# Designing a minibinder against EspC

The target is the excreted virulence factor EspC (type VII ESX diderm) from Actinopolyspora, possibly just one domain of it.

Target sequence: MLDDIRDRLRQITDTVPVPELSEAETKLDELRCQLWQVASGSDQVHVRQALGRLSLAHEKTGEALQAMTLASDHTRDYTTAL

The site is a long, mostly helical surface mixing hydrophobic and charged side chains. A 76-residue minibinder lays two helices along it.

Starting binder: DDELEIAPAAFREALERAIQRFSEARDELLELFEALEESDDDDDSPVILRILSEAIRILSRVIAKLMSSFVANLIS

A model of the two together, with the target as the first chain:
């Protein structure tokens, strides 16, 4: 029945860890800002490398969040059209 | 019919890709953390090591959550 199909699709979207990704994005941004403050007083290569790698990790978290949100939205649109 | 299998597969592919990207980012931070631990540079190293350690811990937690979601999606 369509209700069973809708329930299965809703269950799939409920397993997506959007809250956890959002929290991680926020915390990584906070750490990036803290490191940026340290970097403003230093020309050391390791400090610049740390900032670059942390900034990339923050960016990857945001990209994953966007991808999961898009996949969830598309699944909900499909479920509604049923 | 086929669309029911497409949606779960799309979520599994997205989860798998995210796990790979986060694991790569975590490994790069860990590599730098270990290099700084071997350094005798005293002024900024303790603060940077603390920040890197926390970022590594956050990524490890996210990877674990993504893996848990992947397994749940696979068996549903």
């Amino acid at each position: 029945m369509l209700d069973d199909i809708r329930d299965r699709l809703r269950q799939i979207t409920d397993t997506v860890p959007v809250p956890e990704l959002s929290e991680a994005e926020t915390k990584l941004d906070e750490l990036r800002c803290q490191l940026w403050q340290v970097a403003s007083g230093s020309d050391q290569v390791h400090v610049r490398q740390a900032l670059g790698r942390l900034s990339l990790a923050h960016e990857k978290t945001g990209e994953a969040l966007q991808a999961m949100t898009l996949a969830s939205d598309h699944t909900r649109d499909y479920t509604t059209a049923l | 019919d086929d669309e029911l299998e497409i949606a779960p597969a799309a979520f599994r592919e997205a989860l798998e890709r995210a796990i790979q990207r986060f694991s790569e980012a975590r490994d790069e931070l860990l590599e730098l953390f270990e290099a700084l631990e071997e350094s005798d540079d005293d002024d900024d190293s303790p603060v940077i090591l603390r920040i890197l350690s926390e970022a590594i811990r956050i990524l490890s937690r996210v990877i674990a959550k993504l893996m848990s979601s992947f397994v749940a999606n696979l068996i549903s």

All structures and outcomes here are computed predictions, untested by experiment. Each candidate is made from the working design, the best so far, and compared with it.

## 1. E3D

Binder E3, in helix 1, only grazes target Y78. Is the E3D variant predicted to bind less well than the working design?

No, about as well. D3 rests against Y78, and binder R21 gains a salt bridge to target E63, but neither brings a net benefit. The mutation is not kept.

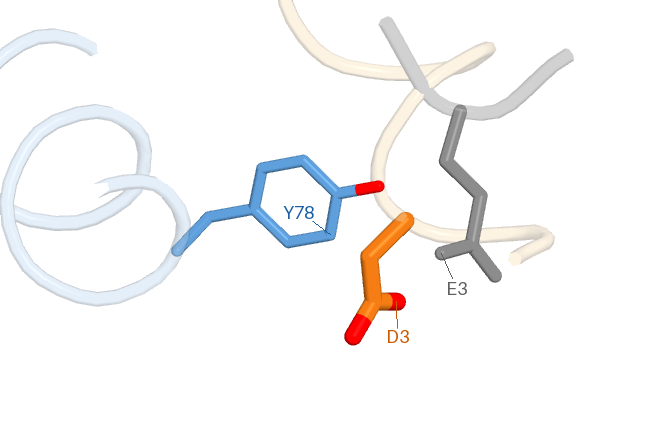
E3D beside target Y78, with the old binder laid onto the new pose, the old side chain gray, the new one orange and the target's residues blue. Throughout, dashed lines are the polar contacts of just the one model drawn; the text goes by what most predictions agree on, which may be fewer bonds.

## 2. L59I

Binder L59, in helix 2, lightly brushes target L28 and A57. Does the model say L59I helps or harms binding?

Neither, really. I59 settles against L28, but exchanging similar hydrophobic side chains at a marginal contact probably changes little. L59 stays.

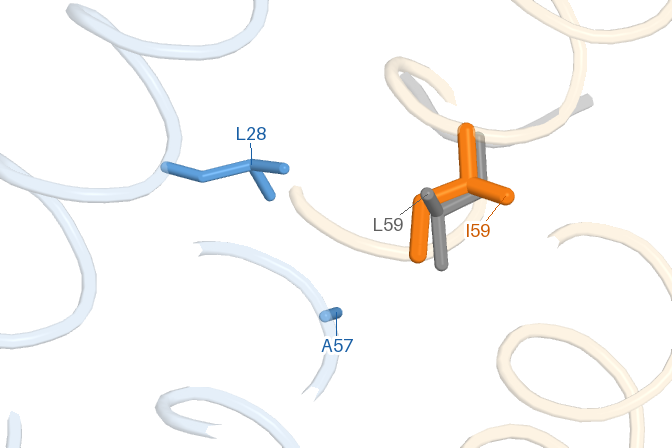
L59I with target L28 and A57.

## 3. I51F

Binder I51, in helix 2, lies against target L31, Q34 and L35. How does I51F affect the predicted thermodynamic favourability of binding?

It is essentially unaffected. F51 meets the same residues, so this largely hydrophobic patch seems to accept a ring without rewarding it. I51 stays.

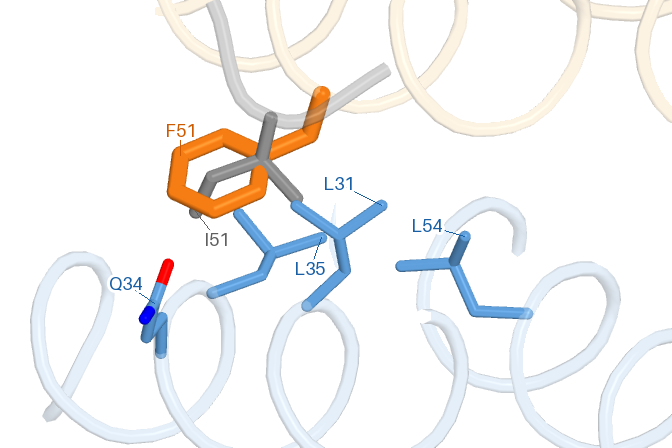
I51F with target L31, Q34, L35 and L54.

## 4. L29R and E54R

Binder L29, in helix 1, leans on target R53, and binder E54, in helix 2, on target L31. Is the variant with L29R and E54R expected to bind less well?

Yes, less well. R54 still reaches L31, but R29 has no steady partner, and binder F22 loses target L21 and K60. Placing a positive charge near R53 may be costly, though the two mutations cannot be judged separately. Both are dropped.

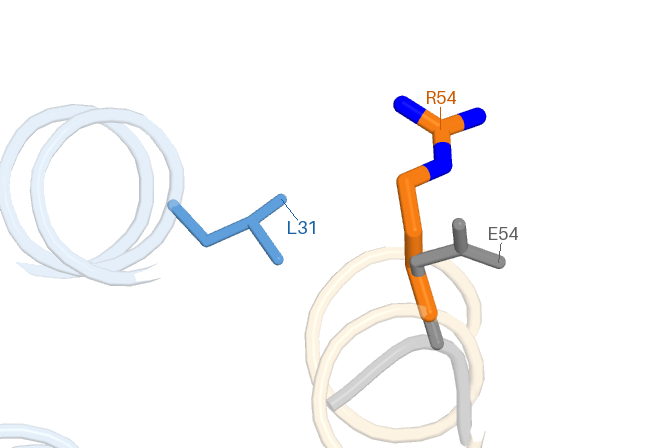
E54R with target L31.

## 5. L15F and I51W

Binder L15, in helix 1, touches target M68, while binder I51 covers target L31, Q34 and L35. Do L15F and I51W together help or harm predicted binding?

They harm it. F15 adds target V16. W51 hydrogen-bonds to Q34 and reaches target V38, but gives up L31. The larger rings may fit poorly despite their new contacts, and either could be responsible. Neither is kept.

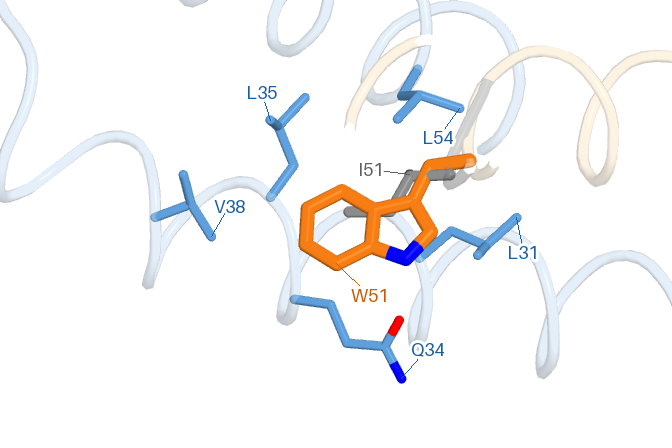
I51W with target L31, Q34, L35, V38 and L54.

## 6. L36V and I58V

Binder L36, in helix 1, meets target H46, and binder I58, in helix 2, nestles against target A24, K27 and L28. What do L36V and I58V do to the computed favourability of binding?

They leave it about the same. Both valines retain those partners, and binder E54 gains a salt bridge to K27. Slightly smaller hydrophobic side chains appear sufficient, but the pair is not adopted.

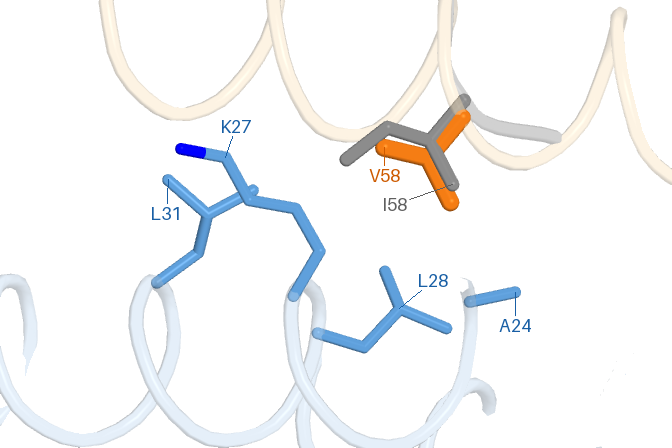
I58V with target A24, K27, L28 and L31.

## 7. L4I and A18S

In helix 1, binder L4 contacts target I5 and L9, and binder A18 skims target A64. Is the variant with L4I and A18S predicted to bind less well?

No, roughly as well. I4 keeps I5 but loses L9, and S18 makes only glancing contact with target A64 and M68. These modest changes seem tolerated together, and the working design stands.

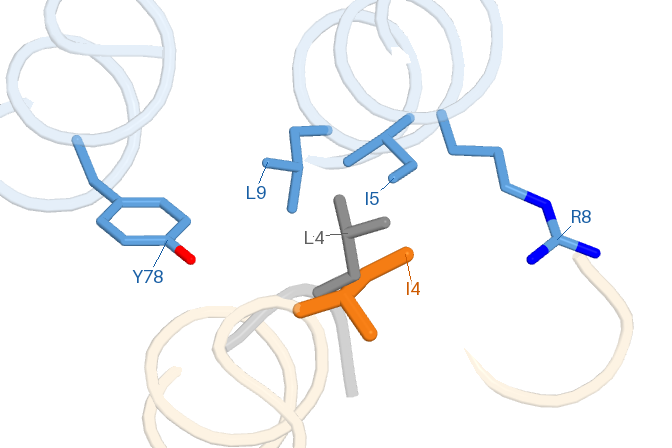
L4I with target I5, R8, L9 and Y78.

## 8. I48K

Binder I48, in helix 2, sits among target L35, V38 and V47. Put plainly, is I48K expected to help or harm binding?

It harms predicted binding severely. K48 keeps those neighbours and hydrogen-bonds to target Q44, but burying a charge among hydrophobic side chains probably costs far more than that bond returns. Binder E28 and E31 also rearrange around target R53, with E31 losing its salt bridge. I48 stays.

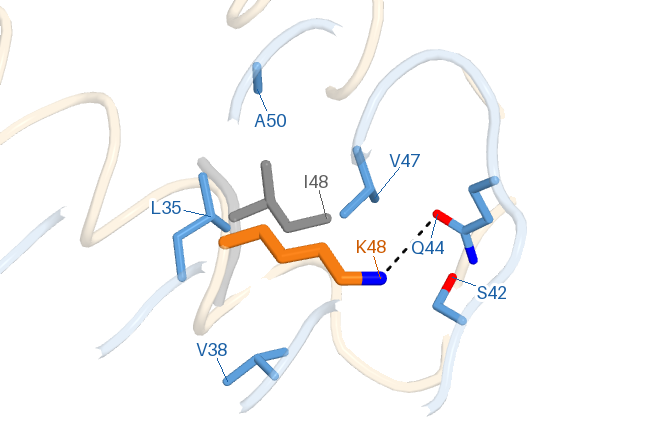
I48K with target L35, V38, S42, Q44, V47 and A50.

## 9. I48S

Binder I48 again starts against target L35, V38 and V47. How does the modelled favourability of binding respond to I48S?

It goes down. S48 hardly reaches those residues, and the bonds from binder E28 and E31 to target R53 are lost. Serine probably leaves the patch underfilled. Taken with lysine, it suggests that this position needs both bulk and hydrophobicity. I48 is retained.

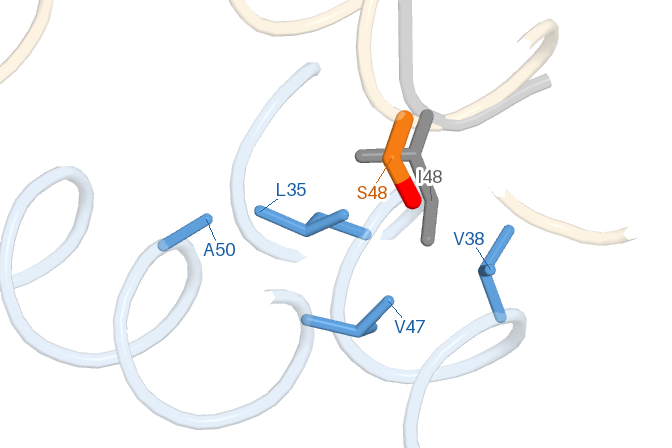
I48S with target L35, V38, V47 and A50.

## 10. E3I

Binder E3 has only its faint contact with target Y78. Is the E3I variant predicted to bind less well than the working design?

No, it is predicted to bind better. I3 lies against target L9 and Y78. Elsewhere, binder D42 hydrogen-bonds to target H46, and binder S69 meets target P17. Aspartate also reached Y78 without benefit, so the likely advantage is a hydrophobic side chain spanning both L9 and the ring. E3I joins the working design.

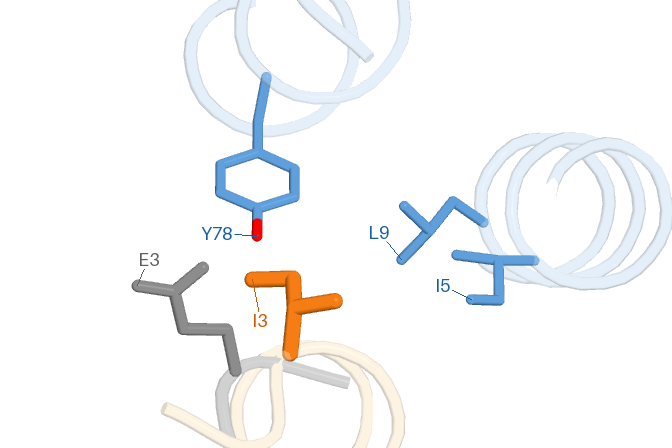
E3I with target I5, L9 and Y78.

## 11. K65I

Binder K65, in helix 2, runs alongside target P17 and E20, forming a salt bridge with the latter. Does K65I help or harm binding in the model?

It harms it. I65 touches the same residues but cannot pair with the charge of E20, which plausibly explains the decline. K65 stays.

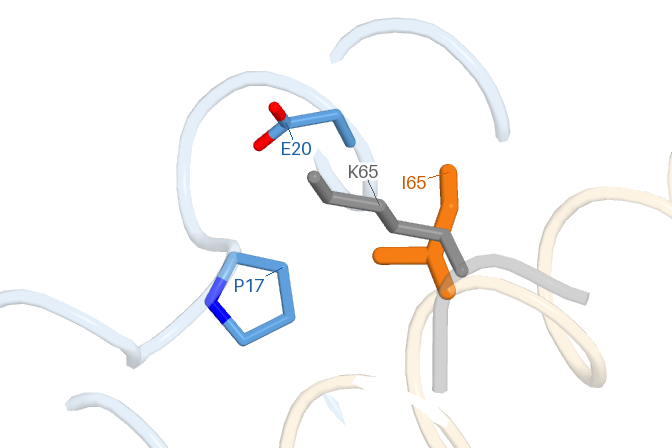
K65I with target P17 and E20.

## 12. I58R

Binder I58 fits against target A24, K27 and L28. How does I58R change the predicted thermodynamic favourability of binding?

It lowers it. R58 forms a salt bridge with target E23, but leaves A24 and L28 and brings its positive charge close to K27. The valine tried earlier kept those contacts, so lost hydrophobic packing and repulsion probably outweigh the new bridge. I58 stays.

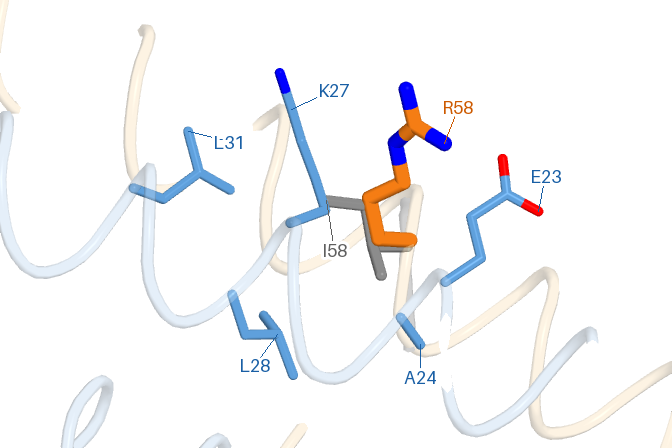
I58R with target E23, A24, K27, L28 and L31.

## 13. F22Y

Binder F22, in helix 1, contacts target L21, K60 and T61. Is the F22Y variant expected to bind less well?

Yes, less well. Y22 hydrogen-bonds to the backbone of T61 and touches target A64, but loses K60. Farther away, binder I3 and L4 let go of target L9. Accommodating the hydroxyl may shift the helix or cost too much in lost hydration. F22 is retained.

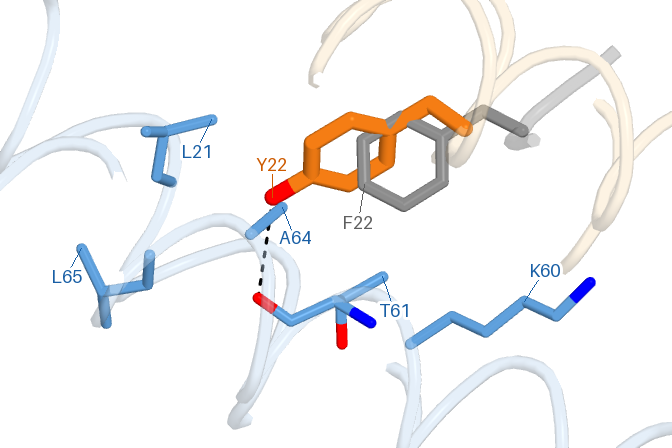
F22Y with target L21, K60, T61, A64 and L65.

## 14. A7V and S69F

Binder A7, in helix 1, just brushes target L9 and T75. Binder S69, in helix 2, touches target P17 and hydrogen-bonds to the backbone of target T15. Are A7V and S69F together predicted to help or harm binding?

They help. V7 reaches target T75 and Y78, while F69 spreads over target I12, T15, V16 and P17. Binder N73 gains a hydrogen bond to T15, although binder I3 and L4 lose L9. Covering more nonpolar surface probably outweighs the losses, but neither mutation can be credited alone. Both are carried forward.

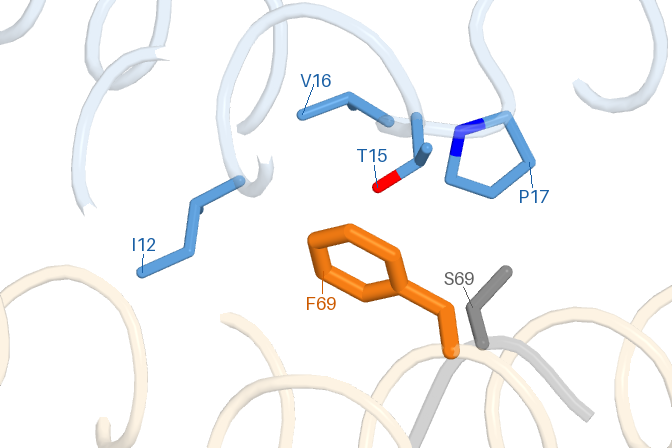
S69F with target I12, T15, V16 and P17.

## 15. A14L

Binder A14, in helix 1, scarcely reaches target M68. What happens to the computed favourability of binding with A14L?

It goes up. L14 rests on target A67 and M68, apparently filling hydrophobic space that alanine leaves open. Some contacts lapse, including binder V7 with target Y78, yet the balance is favourable. A14L enters the working design.

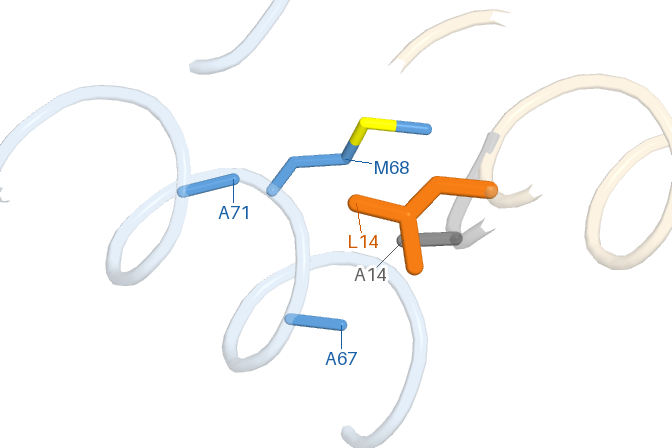
A14L with target A67, M68 and A71.

## 16. V62L

Binder V62, in helix 2, touches target L21. Does the model have the V62L variant binding less well?

No, about equally well. L62 adds target E20 and A24, and the contacts do not explain why this brings no gain. V62 stays.

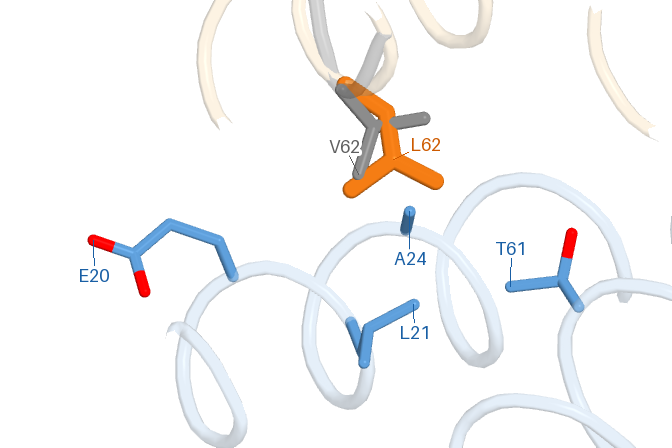
V62L with target E20, L21, A24 and T61.

## 17. F22L

Binder F22 now lies against target L21, K60, T61 and A64. Is F22L expected to help or harm binding?

Neither, really. L22 keeps K60 and T61 but loses L21 and A64, while binder F11 picks up target M68. Set beside the tyrosine result, this suggests that being nonpolar matters more here than being aromatic. F22 stays.

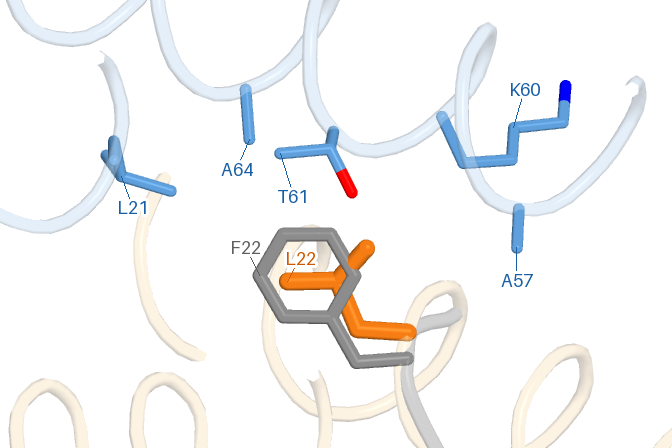
F22L with target L21, A57, K60, T61 and A64.

## The resulting design

The best design carries E3I, A7V, A14L and S69F. It is predicted to bind far better than the starting binder, and its interface is modelled with confidence.

Final binder: DDILEIVPAAFRELLERAIQRFSEARDELLELFEALEESDDDDDSPVILRILSEAIRILSRVIAKLMSFFVANLIS

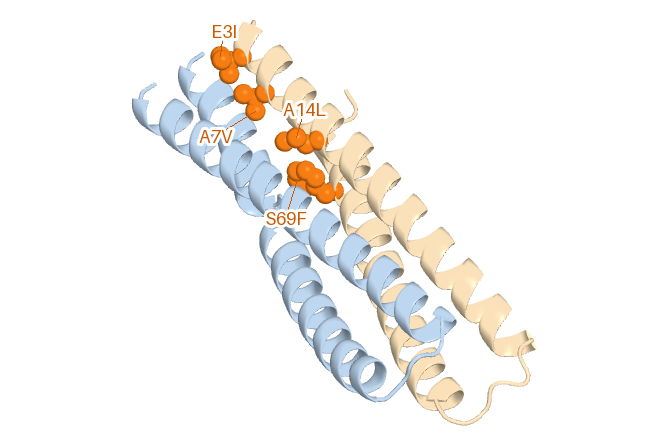
The whole final complex, with the target pale blue, the binder pale orange and the side chains that differ from the start as orange spheres.

## What this target wants

The predictions favor hydrophobic side chains where the binder initially falls short of nonpolar target surface: isoleucine at binder position 3 against target L9 and Y78, and leucine at 14 against target A67 and M68. As a pair, they also favor valine at 7, by target T75, and phenylalanine at 69, over target I12, T15, V16 and P17.

They favor keeping the existing hydrophobic contacts too. Binder position 48, by target V38 and V47, is the most sensitive tested and suits isoleucine. Position 58 takes isoleucine or apparently valine, position 51 isoleucine or phenylalanine, and position 22 phenylalanine or leucine. Binder K65 is best left paired with target E20. Binder F11, L32 and the salt bridge from E31 to target R53 also form part of the modelled interface, though none is mutated here.

The predictions disfavor lysine or serine at binder position 48, arginine at 58, tyrosine at 22 and isoleucine at 65, along with the pairs L29R with E54R and L15F with I51W. On this surface, a new hydrogen bond or salt bridge does not appear to repay disturbing a well-matched hydrophobic contact.